A tyrosine on a loop, next to the face of a helix, is the landmark of this site on UPF0102 protein HY57_06260 from Xanthomonadales.

Target sequence: MRAAGAAFEQRACVELQRAGFVLLDRNYTTRYGELDLVMLEGDTVVFVEVRHRLHASHGGAAASVTASKQARLVAAAQLWLSTHPKHAQHACRFDVVSYDGAGANARMAHWRHAFESC

Starting minibinder, 72 residues: HHKPKVYVDPDNPLIFEDPEDAKRFIQENVDFEELEEKLVRVEVDPDGTVKVRFFGPKAPERVEELLDIARQ

Predicted structure:
């Protein structure tokens, strides 16, 4: 599964906002890694990795985020929290949003708590 | 402001009053491997101060080295 382009990141943002999530930040870049979307669901900060592939396969979206990528996302999240003290005491988690298929017909799946790190 | 205000706590974290100073300093001086191996942890207090805490047998030496860098 490949990292999504800007169009899929925007679609994920809109769909999560419709589900009641609040956007806090996007495309947050650090020397260690990059966060696609930083959202708020209730009192929980949710770091969302958006991924796209042309064909669905067996295996969860969490399995497609490698241990190395997970470690880099965790490092970037620590830096984000260090510069956003309003949210630093909130619980946090990592979700994956995947799009399977092409164009407007790509199917979205939202994998809550896709890996442990917070 | 071109120099971060950095303090040492009795239990040996580096303390930054300005979160942006902390972010810049961490990215310039803390290796990804140190974060991955949990030899360094970044903590944010409710008042917004950022603590960079070091772990392992070399933590005191690492703190001294980084304090010297931050004060330059």
């Amino acid at each position: 599964m490949r990292a999504a382009g800007a169009a899929f990141e925007q679609r994920a943002c809109v769909e999560l906002q419709r589900a009641g999530f609040v956007l806090l930040d996007r495309n947050y870049t650090t020397r260690y890694g990059e966060l696609d979307l930083v959202m708020l669901e209730g009192d929980t900060v949710v770091f969302v990795e958006v991924r796209h592939r042309l064909h669905a396969s067996h295996g969860g979206a969490a399995a497609s985020v490698t241990a190395s990528k997970q470690a880099r996302l965790v490092a970037a999240a620590q830096l984000w929290l260090s510069t956003h003290p309003k949210h630093a005491q909130h619980a946090c988690r990592f979700d994956v949003v995947s799009y399977d298929g092409a164009g407007a017909n790509a199917r979205m799946a939202h994998w809550r708590h896709a890996f442990e790190s917070c | 402001h071109h120099k971060p205000k950095v303090y040492v706590d009795p239990d040996n974290p580096l303390i930054f009053e300005d979160p942006e100073d902390a972010k810049r300093f961490i990215q310039e001086n803390v290796d990804f491997e140190e974060l991955e191996e949990k030899l360094v942890r970044v903590e944010v207090d409710p008042d917004g101060t950022v603590k960079v805490r070091f772990f392992g047998p070399k933590a005191p030496e690492r703190v001294e080295e980084l304090l010297d860098i931050a004060r330059q």

That tyrosine is the target's Y32, and the binder's first two helices meet around it. Each candidate below mutates the parent, the best design so far, and its mutations carry forward only if it ranks better. All structures and outcomes are computed, and none has been checked by experiment.

## Candidate 1: F32P

The binder's F32, in helix 2, rests against the target's Y32, A71, R72 and A75. What happens with proline there?

Prediction: It ranks worse, with no reliable bound arrangement. Proline removes the aromatic ring and constrains the backbone, and either could be responsible.

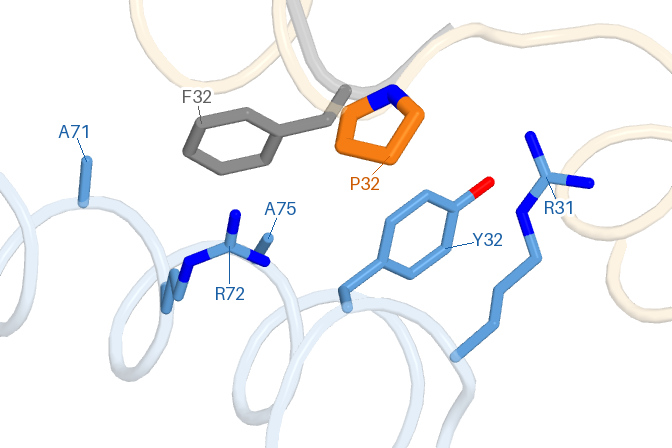
F32P near target R31, Y32, A71, R72 and A75, with the old side chain gray, the new one orange and target residues blue. Each close-up shows one of several predicted models, with close polar atoms joined by dashes; the text follows the consensus of the predictions, so the two can differ.

## Candidate 2: E28Y+L35F+D45M

L35 in helix 2 contacts target Y32 and A75, while E28 in helix 1 and D45 in strand 3 only graze target R31 and Q89, respectively. How do three larger side chains fare?

Prediction: Computed binding is about level, so the parent stays. Each new residue keeps the same partners, while binder K23 loses target L79 and binder F32 loses target A75.

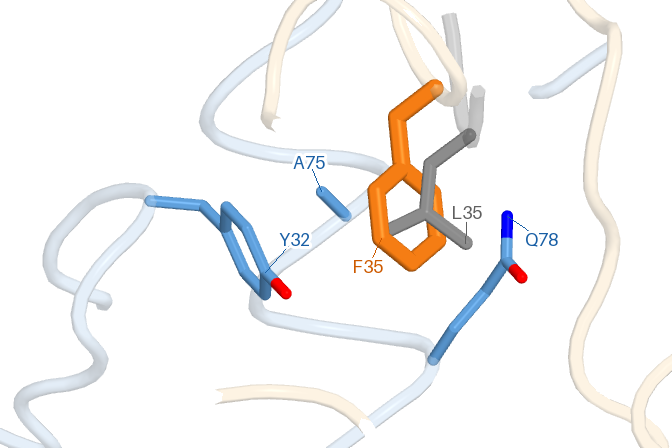
L35F beside target Y32, A75 and Q78.

## Candidate 3: E28Y+V30L+F32Y

The binder's loop residue V30 makes a backbone hydrogen bond to target Y32. What if it changes along with the peripheral E28 and the closely packed F32?

Prediction: The trio comes out behind and cannot be placed with confidence. Crowding around the target's tyrosine is plausible, but no single mutation can be blamed.

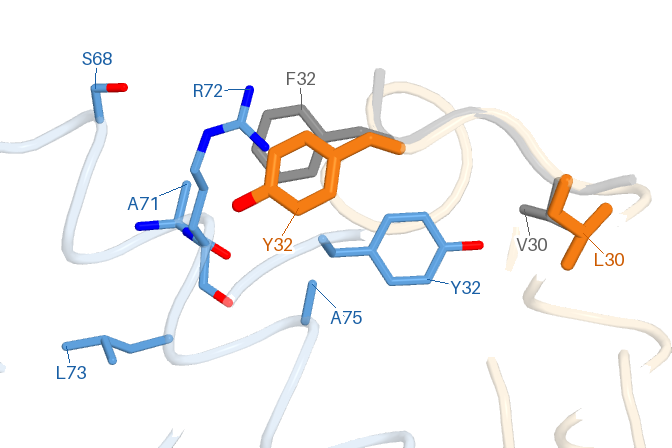
F32Y and V30L overlaid on the parent's pose, near target Y32, A71, R72 and A75.

## Candidate 4: L35Y

Binder L35 lies against target Y32 and A75. How does tyrosine compare?

Prediction: Computed binding goes down, and the docking becomes uncertain. Phenylalanine was tolerated within candidate 2, so the trouble may be a polar hydroxyl entering a nonpolar contact.

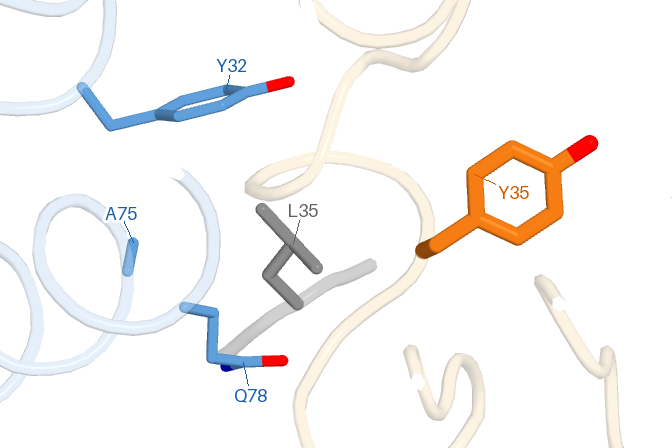
L35Y overlaid on the parent's pose, beside target Y32, A75 and Q78.

## Candidate 5: F32Y

The binder's F32 ring sits among target Y32, A71, R72 and A75. What does adding just a hydroxyl do?

Prediction: It is computed to be unfavorable, and no dependable complex emerges. The hydroxyl may lack room or a hydrogen-bond partner.

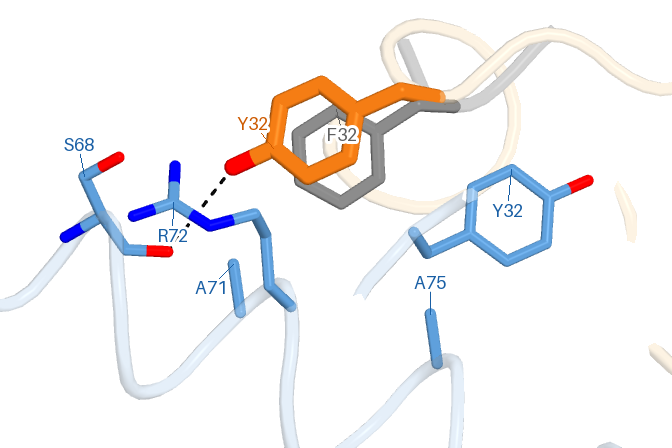
F32Y among target Y32, S68, A71, R72 and A75.

## Candidate 6: E28M

Binder E28 only brushes target R31. What about uncharged methionine?

Prediction: This candidate ranks worse, its placement unresolved. So faint a contact hardly explains that, although longer-range attraction to the arginine may be lost. Candidate 2 also removed the charge, amid other changes, without a net penalty.

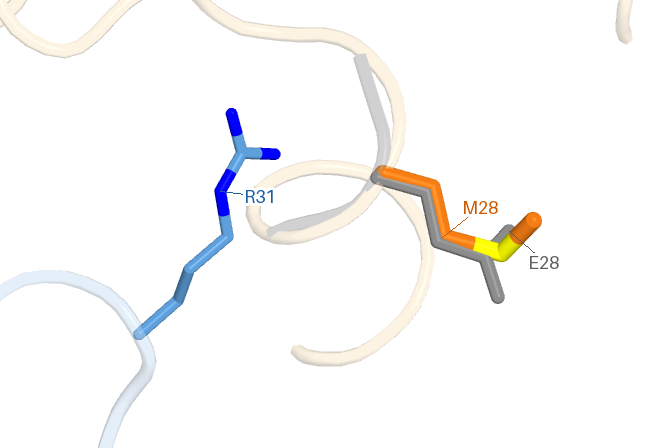
E28M overlaid on the parent's pose, near target R31.

## Candidate 7: L35F+V44F+D45N

V44 in strand 3 touches target S82, P85 and A88, and its backbone hydrogen-bonds to Q89. Binder D45 skims that glutamine, and L35 meets target Y32 and A75. What comes of changing all three?

Prediction: The combination comes out ahead and becomes the parent. F35 adds target Q78. F44 touches target L81, S82 and A88 but loses the hydrogen bond, and N45 has no lasting contact. Binder K23 and F32 again lose target L79 and A75, respectively. Added packing may help, but the credit cannot be divided.

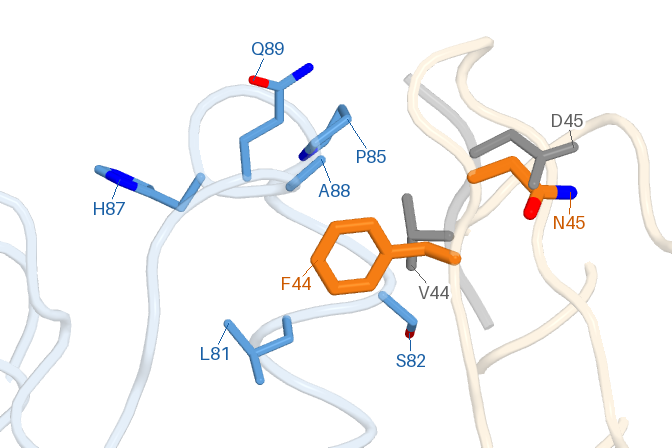
V44F and D45N near target L81, S82, P85, A88 and Q89.

## Candidate 8: D31P

D31, in the binder loop leading into helix 2, lightly touches target R31 and Y32. How does proline do here?

Prediction: Computed binding goes up sharply, giving a new parent. P31 merely grazes target Y32, so contacts don't explain the gain. Proline may stiffen the loop, holding neighbors V30 and F32 in position.

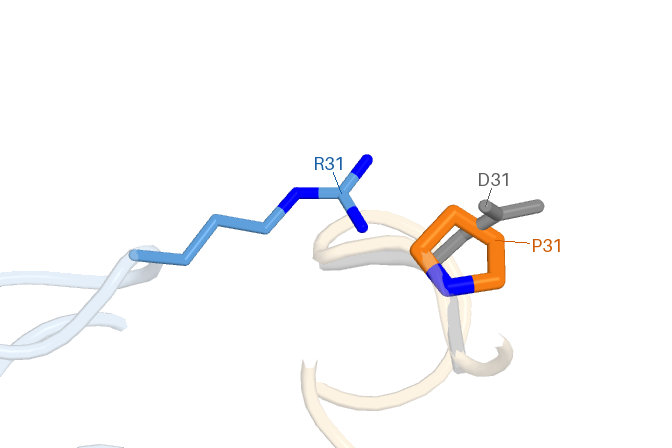
D31P near target R31.

## Candidate 9: P46L

P46, in the binder loop after strand 3, leans on target A88 and Q89. What does leucine do in its place?

Prediction: It falls behind the parent. L46 keeps only target Q89, so lost packing or a looser turn could be the cost.

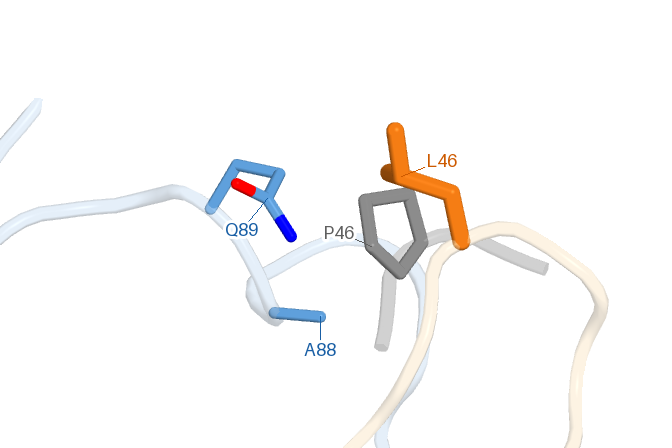
P46L beside target A88 and Q89.

## Candidate 10: F32W

Binder F32 now contacts target Y32, A71 and R72. How does a larger ring system compare?

Prediction: Tryptophan is predicted to weaken binding. It keeps those partners, but binder Q27 loses its packing against target Y32, suggesting that the bulk disturbs the surrounding fit.

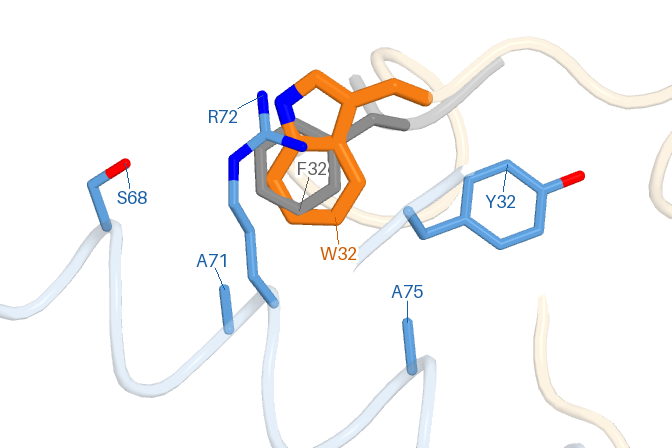
F32W among target Y32, S68, A71, R72 and A75.

## Candidate 11: E20L+V30W+F44M

E20 in helix 1 skims target T83, V30 hydrogen-bonds to target Y32, and F44 covers target L81, S82, P85 and A88. What follows from replacing them together?

Prediction: The result ranks far worse, with no trustworthy pose. Tryptophan might distort the binder's loop, though the three effects cannot be separated.

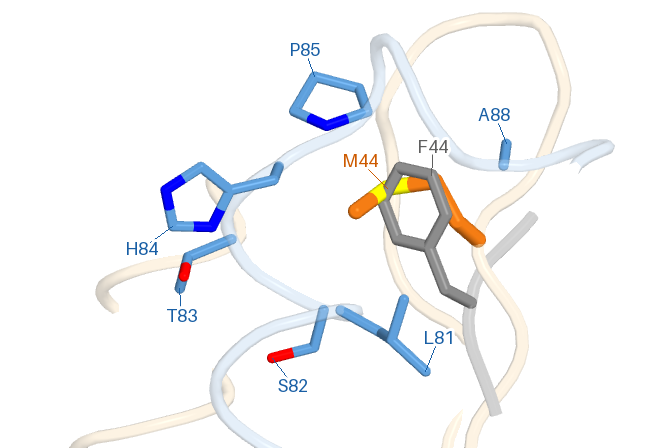
F44M overlaid on the parent's pose, near target L81, S82, P85 and A88.

## Candidate 12: Q27E+P31K+L67E

Q27 in helix 1 contacts target T30, R31, Y32 and L79, with hydrogen bonds to R31. Binder P31 grazes target Y32, and L67 in helix 3 has no regular target partner. What if all three become charged?

Prediction: Computed binding drops steeply. E27 keeps the hydrogen bonds but loses target T30 and Y32, while K31 and E67 stay marginal to the interface. Binder K23 trades its hydrogen bond with target Y28 for packing, E20 settles against target T83, and F44 gains a backbone bond to target Q89. Lost packing, a freer loop or a destabilized fold could each contribute.

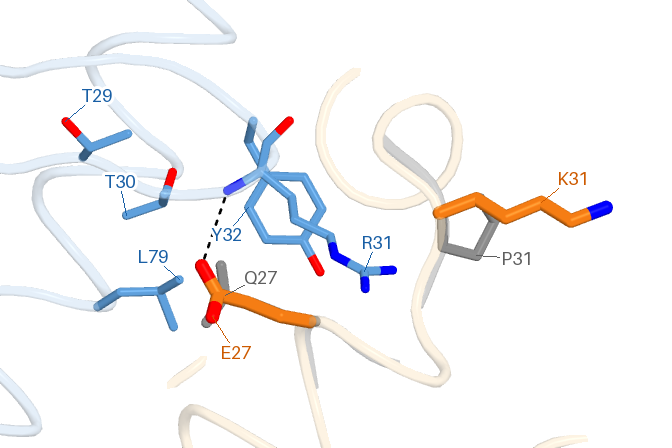
Q27E and P31K near target T30, R31, Y32 and L79.

## Candidate 13: I26K

I26 in helix 1 nestles against target Y32 and L79, its backbone hydrogen-bonded to the tyrosine. How does lysine fare?

Prediction: It comes out far behind, without a convincing bound structure. Burying a charge in this hydrophobic contact is the likely cause.

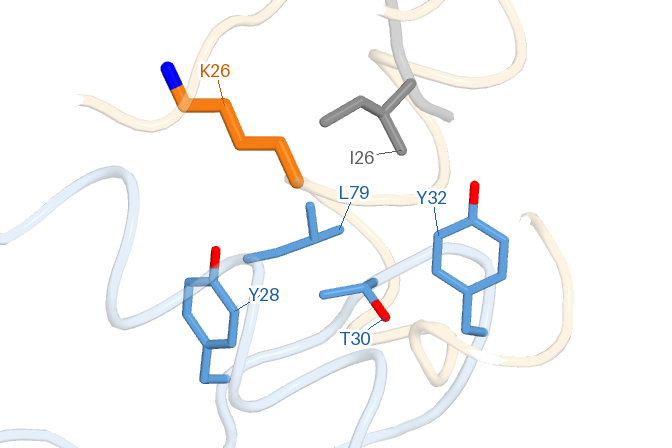
I26K overlaid on the parent's pose, near target Y28, T30, Y32 and L79.

## Candidate 14: E36S

E36 in helix 2 lies against target A71. What does a shorter side chain change?

Prediction: Serine ranks worse. It scarcely reaches A71, which suggests that glutamate's carbon chain supplies useful packing.

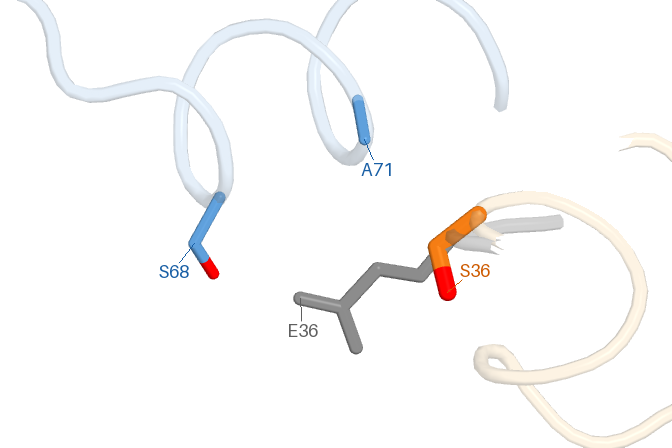
E36S near target S68 and A71.

## Candidate 15: Q27R+F32P+A59L

Binder Q27 and F32 both press against target Y32, while A59 in helix 3 makes no consistent target contact. Where does this set land?

Prediction: It is computed to be strongly unfavorable, and its position on the target is uncertain. F32P already ranked worse alone, and arginine beside target R31 may add repulsion.

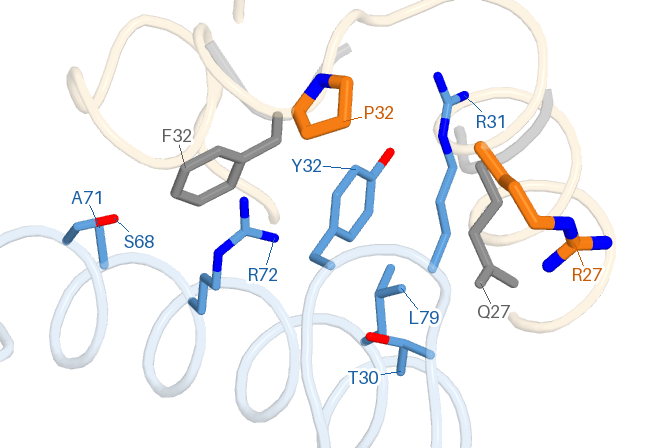
Q27R and F32P overlaid on the parent's pose, near target R31, Y32, A71, R72 and L79.

## Candidate 16: F44V

Binder F44 lies across target L81, S82, P85 and A88. What happens on returning to valine?

Prediction: Valine ranks better and is carried forward. It gives up target L81 but restores the backbone hydrogen bond to Q89, perhaps because a small, strand-favoring residue seats the backbone better. Candidate 7 may therefore have advanced despite V44F.

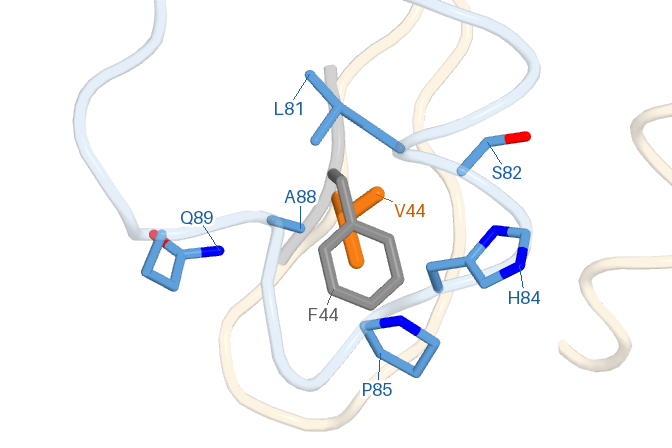
F44V near target L81, S82, P85, A88 and Q89.

## Candidate 17: F32W

With V44 restored, binder F32 still touches target Y32, A71 and R72. How does tryptophan do in this parent?

Prediction: Computed binding goes down by a large margin. W32 has the same partners, so contacts alone don't explain it, though the ring may be too large to sit comfortably.

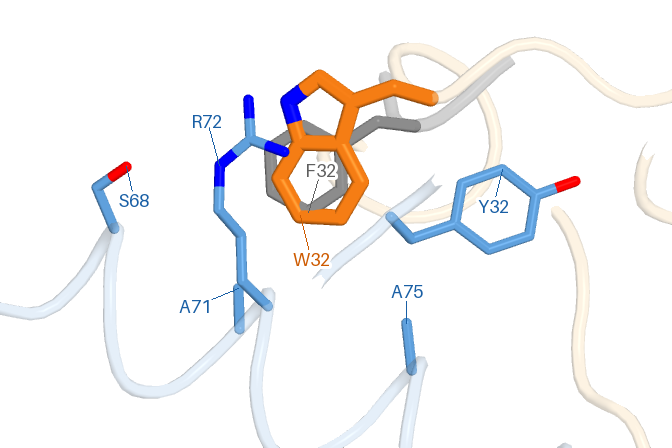
F32W beside target Y32, S68, A71, R72 and A75.

## What this target wants

The best design is candidate 16, which differs from the start by D31P+L35F+D45N. It ranks far better than the start, and its interface is predicted with confidence.

Final sequence: HHKPKVYVDPDNPLIFEDPEDAKRFIQENVPFEEFEEKLVRVEVNPDGTVKVRFFGPKAPERVEELLDIARQ

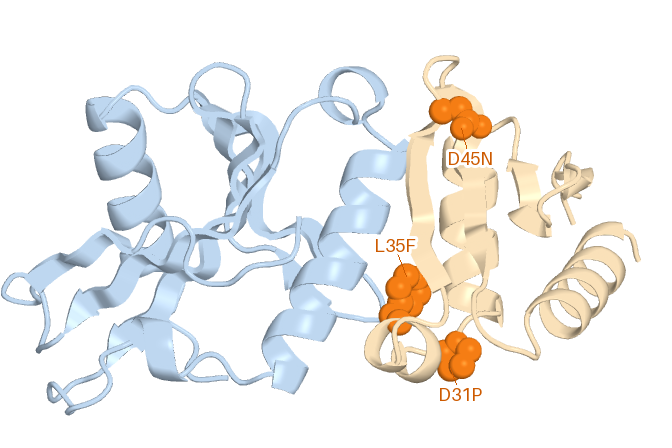
The final complex, with the target pale blue, the binder pale orange and side chains that differ from the start as orange spheres.

The predictions favor a snug, largely nonpolar collar around target Y32, formed by binder I26, F32 and F35, with backbone hydrogen bonds from I26 and V30. Phenylalanine outranks proline, tyrosine and tryptophan at binder position 32. Position 35 accepts leucine or phenylalanine, though L35F, like D45N, was never tested alone. Proline at binder position 31 gives the clearest gain, probably through loop shape. Nearby, binder Q27 and K23 supply hydrogen bonds to target R31 and Y28, respectively.

Along the target's helix and the loop beyond it, the predictions favor glutamate over serine at binder position 36, a compact valine at 44 with its backbone bonded to target Q89, and proline at 46. They disfavor lysine at binder position 26, methionine at 28, a ring hydroxyl at 32 or 35, and extra bulk at 32 or 44.